# Tuning a minibinder against a DUF3137 protein

The target is a DUF3137 domain-containing protein from Alphaproteobacteria.

Target sequence: MNEAALAVAAGGVGALFWAHNRDRRRAIARRQSVFDNCRGLLKDAEKCGDGRGYPELHGQHHEHPVQLALINDTVQLRKLPILWVSVTLQRPLPHWPGALDIMIRPTNTEYYSPHSSLADGLPTPEGWDADAVIRCEDRVRLAPHLDRLTPHVCEFLSDGRGKNMLITPRGVRLIWRVEESRRGHYLAMRQPLYENEQLDRGQMQRLLDIAHGLASDLGKEIH

Starting binder: MREREELAKLKAKVLRDFLDVLISGRGEEKFERRLFKYLRIAERYPEFRDEAYKIFFAYLRRRRR

Every structure here is a computed model, and every binding outcome is a prediction drawn from those models, not a measurement.

## Round 1: L19G/I55Q

Leu19, in the binder's first helix, rests against the target's Ala99, Pro114 and Leu166, while Ile55, in the third helix, only grazes target Ser117. The pair of substitutions is predicted to weaken binding severely, and no reliable bound arrangement emerges. Glycine removes a hydrophobic side chain and tends to loosen helices, so L19G is the likelier cause, although I55Q may contribute.

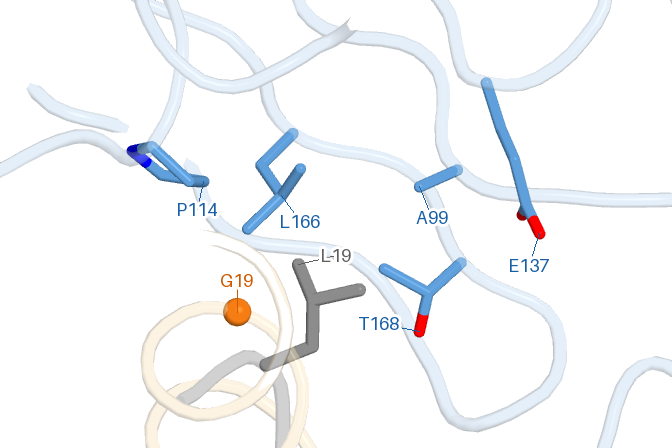
L19G beside target Ala99, Pro114 and Leu166, with the old side chain in gray, the new in orange and target residues in blue. Dashes in these pictures mark polar contacts in a single prediction; the text goes by what most predictions agree on, which may be fewer bonds.

## Round 2: L15V

In the first helix, the binder's Leu15 leans on target Ser117. Predicted affinity rises with valine, and this design becomes the parent.

Val15 only brushes the target's Pro114, Ser117 and Leu118. Elsewhere, binder Lys54 gains a hydrogen bond to target Ser116, while Leu19 loses touch with Ala99. The shorter side chain may let the binder settle differently against this target helix.

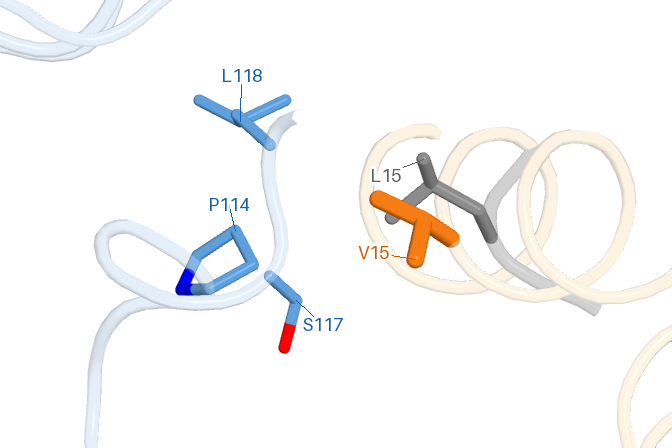
L15V with target Pro114, Ser117 and Leu118.

## Round 3: L19Q/I23D

The parent's Leu19 contacts target Pro114 and Leu166. One turn along, Ile23 nestles against the target's Thr88, Gln90, Arg170, Gly171 and Val172. Predicted binding is sharply reduced, with no convincing model of the complex. Polar groups are costly to shield from water, which could explain a problem at either position.

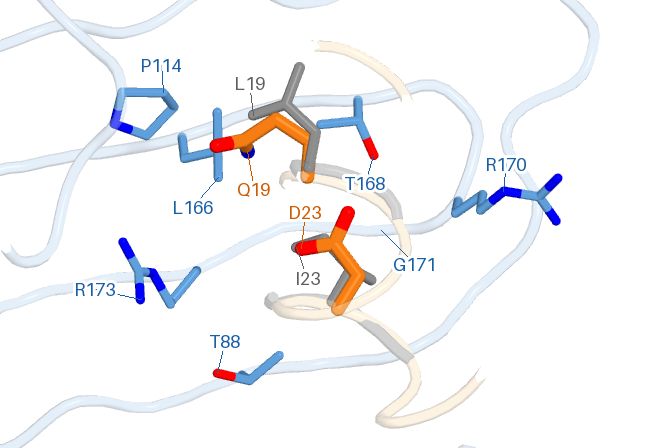
L19Q/I23D overlaid on the parent's pose, near target Pro114, Leu166, Arg170 and Gly171.

## Round 4: D20E

The binder's Asp20, also in the first helix, lies against target Arg170 and forms a salt bridge with it. With glutamate, predicted binding is essentially unchanged, so the parent stays.

Glu20 keeps the bridge but not the close packing, and binder Phe57 picks up contacts with target Val75 and Tyr111. Arg170 sits in a loop and seems to accept an acid of either length.

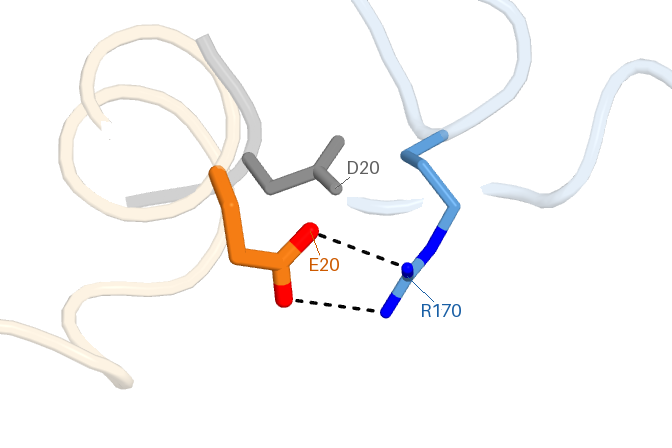
D20E next to target Arg170.

## Round 5: R16K/A58L

Arg16 in the binder's first helix makes a salt bridge to target Glu137, and Ala58 in the third touches target Tyr111. Together, the substitutions are expected to hurt binding.

Leu58 still meets Tyr111, and binder Arg65 gains a bridge to target Glu56, but Lys16 finds no stable partner. Lysine may lack the reach and forked tip that let arginine hold Glu137, though the bulkier Leu58 could also matter.

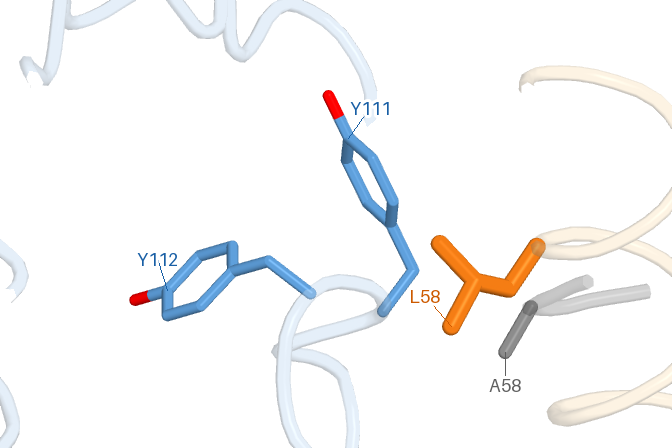
A58L with target Tyr111 and Tyr112.

## Round 6: R16I/E51I

Binder Arg16 pairs with target Glu137, while Glu51, in the third helix, lies against target Ser117 and hydrogen-bonds to it. Predicted affinity falls steeply, and the binder has no dependable placement. Isoleucine can supply neither polar interaction, so either loss, or both, could be responsible.

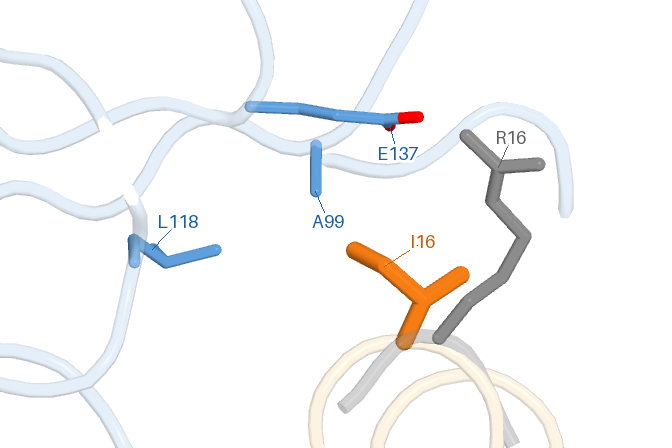
R16I among target Ala99, Leu118 and Glu137.

## Round 7: D20M

This substitution changes only binder Asp20, the salt-bridge partner of target Arg170. It is predicted to diminish binding greatly.

Met20 still lies against Arg170, but the bridge is gone, as is the hydrogen bond from binder Lys54 to target Ser116. Glutamate kept the charge and was tolerated, which suggests that charge matters more than packing here.

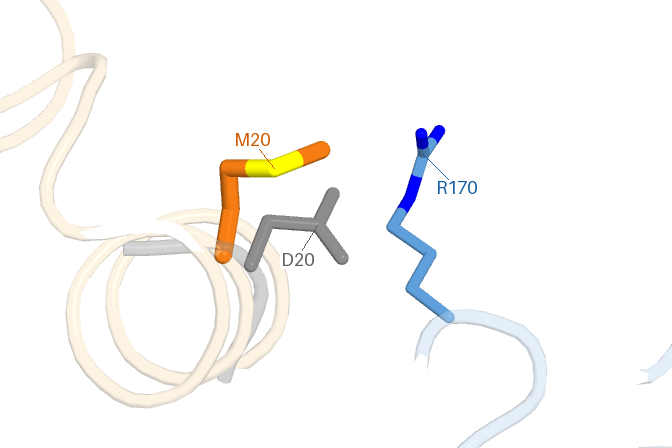
D20M beside target Arg170.

## Round 8: I23G

The binder's Ile23 sits on the target's strands at Thr88, Gln90, Gly171 and Val172, and touches the adjoining Arg170. With glycine there, predicted binding is drastically reduced and no trustworthy pose remains. This single change points to Ile23 as an anchor, though glycine may also destabilize the helix.

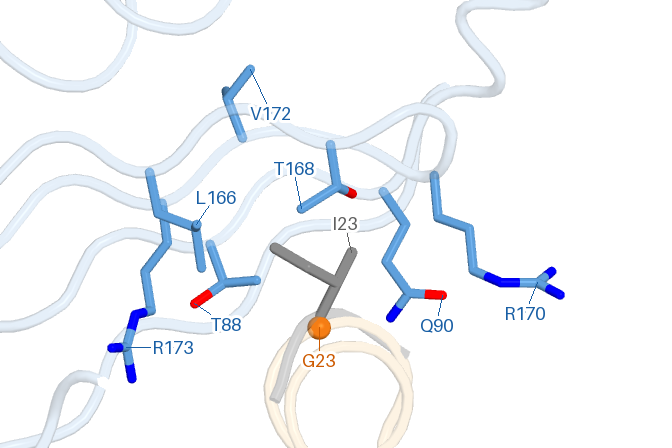
I23G overlaid on the parent's pose, with target Thr88, Gln90, Arg170 and Val172.

## Round 9: E51D

Glu51 of the binder both presses on target Ser117 and hydrogen-bonds to it. Aspartate is predicted to strengthen binding, and it joins Val15 in the new parent.

Asp51 keeps the hydrogen bond without the packing. Target Pro114 now sits against binder Val15, while Leu22 eases away from it. A shorter, less flexible acid may make the same bond at a lower cost in lost motion.

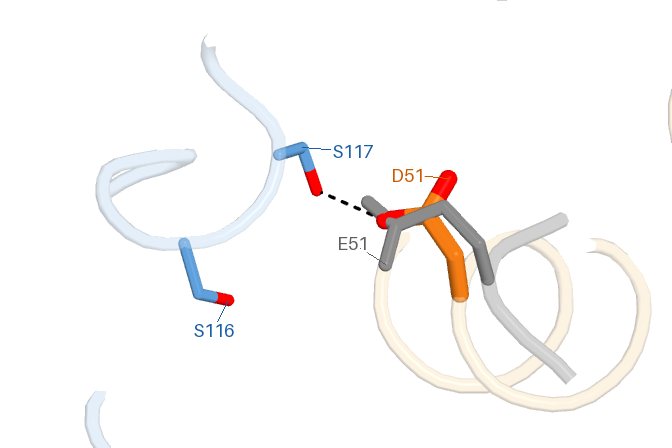
E51D with target Ser116 and Ser117.

## Round 10: K54R

From the third helix, binder Lys54 hydrogen-bonds to target Asn108 and Ser116. Arginine leaves predicted affinity about where it was, and the parent is retained.

Arg54 keeps the Ser116 bond and rests against Asn108 instead of bonding to it. Binder Val15 and Ile23 lose their contacts with target Pro114 and Leu166, respectively. Either long, basic donor appears to serve.

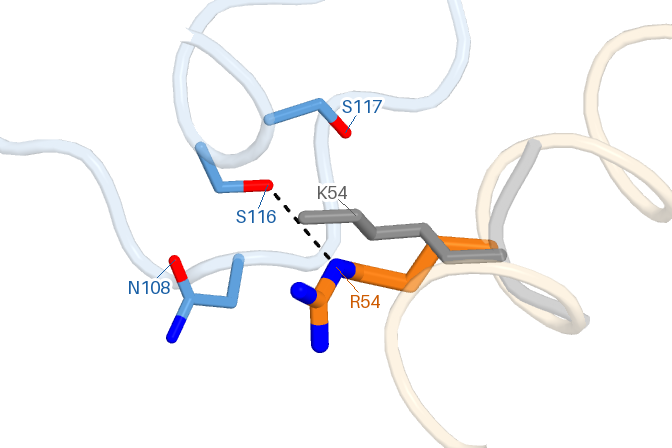
K54R near target Asn108, Ser116 and Ser117.

## Round 11: R16L

The binder's Arg16 bridges to target Glu137 while lying near the like-charged target Arg141. Leucine is expected to hurt binding badly, and the models give no credible complex.

Any relief from repulsion seems far outweighed by losing the salt bridge. This isolated change also makes position 16 a plausible contributor in rounds 5 and 6.

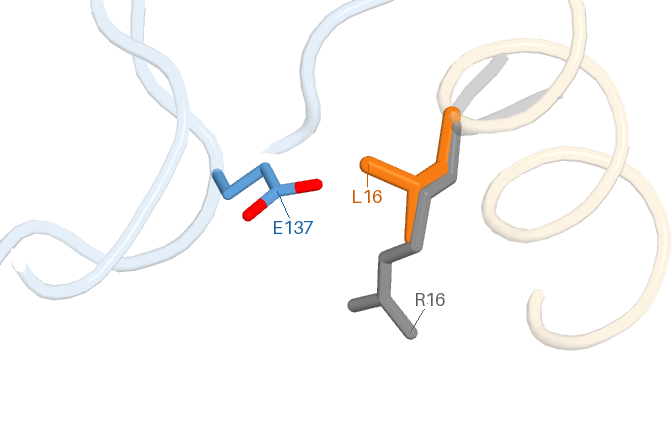
R16L overlaid on the parent's pose, beside target Glu137.

## Round 12: L22M/K54A

Leu22, in the binder's first helix, skims the target's Thr88, Tyr112, Pro114 and Arg173, and binder Lys54 bonds to Asn108 and Ser116. Predicted affinity falls.

Met22 reaches Pro114, but binder Val15 and Phe18 lose their hold on that proline, and Ala54 makes no lasting contact. The missing hydrogen bonds or a shift caused by methionine could each explain the drop.

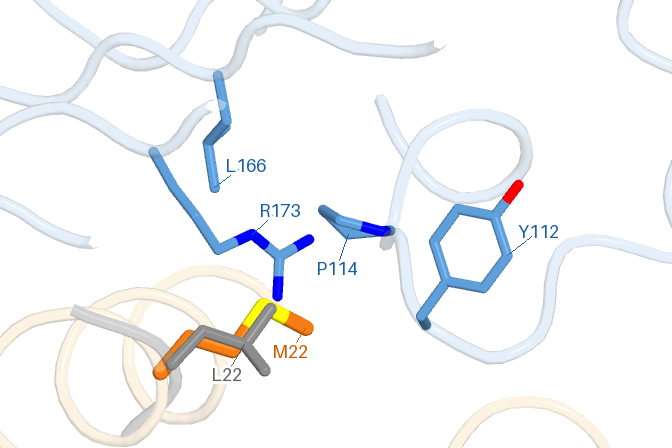
L22M with target Tyr112, Pro114, Leu166 and Arg173.

## Round 13: L22D

Here binder Leu22, with its glancing contacts around target Pro114 and Arg173, is changed alone. Aspartate is predicted to weaken binding substantially.

Asp22 does form a salt bridge with Arg173, but neighboring Ile23 loses contact with target Val172. The bridge probably cannot repay the cost of placing a charge beside the hydrophobic center of the interface.

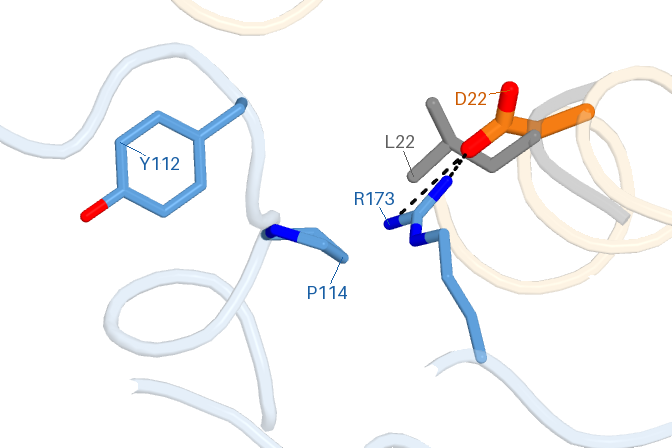
L22D near target Tyr112, Pro114 and Arg173.

## Round 14: I23A

In the current parent, Ile23 fits against target Leu166, Arg170, Gly171 and Val172. Predicted affinity plunges with alanine, leaving no well-defined binding mode. Alanine favors helices, so the result suggests that missing bulk, more than backbone flexibility, also lay behind the glycine outcome.

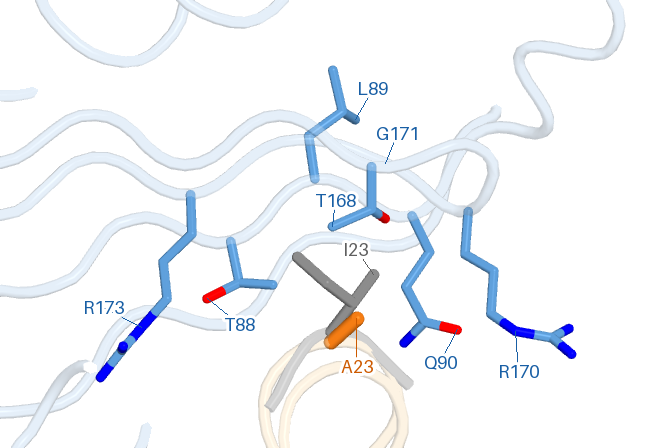
I23A overlaid on the parent's pose, with target Thr168, Arg170 and Gly171.

## Round 15: L22I/S24Q

Both binder residues, in the first helix, touch the target only lightly: Leu22 around Pro114 and Arg173, and Ser24 at Gln90. The combination is predicted to boost binding and becomes the parent.

Ile22 settles against Arg173, and Gln24 extends to Gln90 and Arg170. Binder Leu19 adds a contact with target Thr168, while Asp20 keeps its bridge to Arg170 but loses the packing. Firmer contact around Ile23 is a plausible reason, though neither substitution can be credited alone.

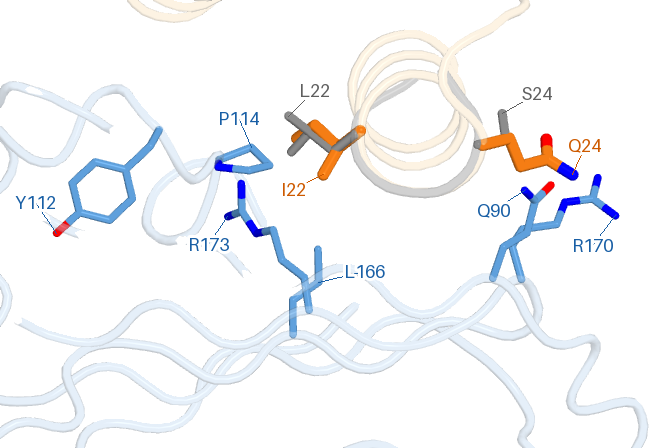
L22I/S24Q with target Gln90, Pro114, Arg170 and Arg173.

## Round 16: L19V/D51F

Binder Leu19 lies against target Pro114, Leu166 and Thr168, and Asp51 hydrogen-bonds to target Ser117. Predicted binding is heavily reduced, so the parent stands.

Val19 touches Ala99, Pro114 and Thr168 but no longer Leu166. Phe51 leans on Ser117 without a hydrogen bond, and binder Lys11 and Val15 lose contacts with Ser117 and Pro114, respectively. Either the shorter valine or the lost polar bond could be responsible.

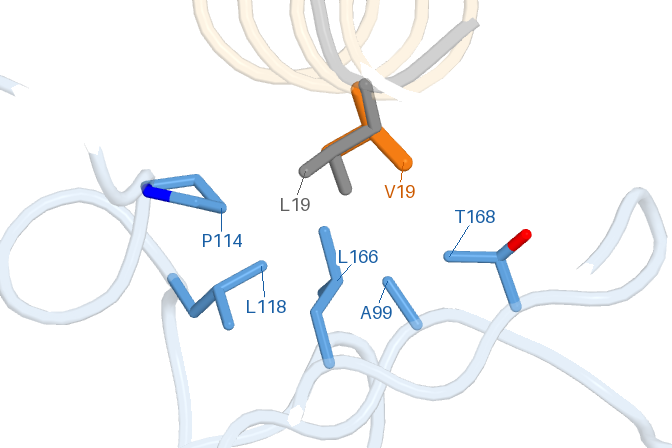
L19V among target Ala99, Pro114, Leu166 and Thr168.

## What this target wants

The best design carries L15V/L22I/S24Q/E51D. It has a confidently modeled interface and is predicted to bind much more strongly than the starting binder.

Final binder: MREREELAKLKAKVVRDFLDVIIQGRGEEKFERRLFKYLRIAERYPEFRDDAYKIFFAYLRRRRR

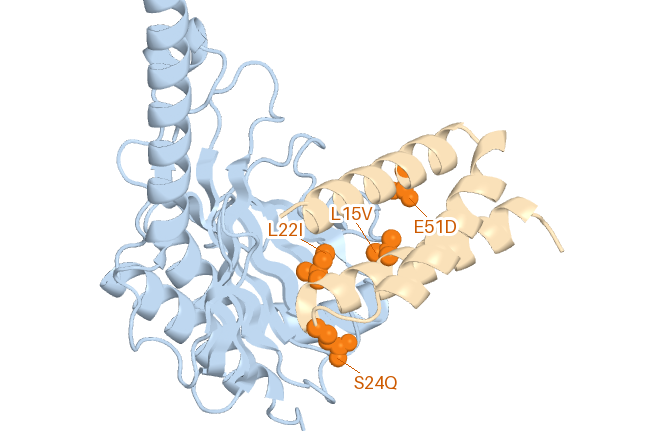
The final complex, with the target in pale blue, the binder in pale orange and side chains that differ from the start as orange spheres.

The predictions favor a hydrophobic stripe along the binder's first helix. Ile23 needs its bulk against target Leu166 and the Arg170 to Val172 stretch. Leucine looks preferable at 19, facing Pro114 and Leu166, although that position was never changed alone. Valine suits 15, beside Phe18 on target Pro114, and Ile22 with Gln24 is favored as a pair.

Around that stripe, the models favor well-placed polar partners: arginine at 16 for target Glu137, either acid at 20 for Arg170, aspartate at 51 for Ser117, and lysine or arginine at 54 for Ser116 and Asn108. The binder's Ala58 and Arg61 complete the interface at target Tyr111.

The predictions argue against shrinking Ile23, replacing the charges at 16 or 20 with hydrophobic side chains, and putting aspartate at 22, even though it offers a new salt bridge.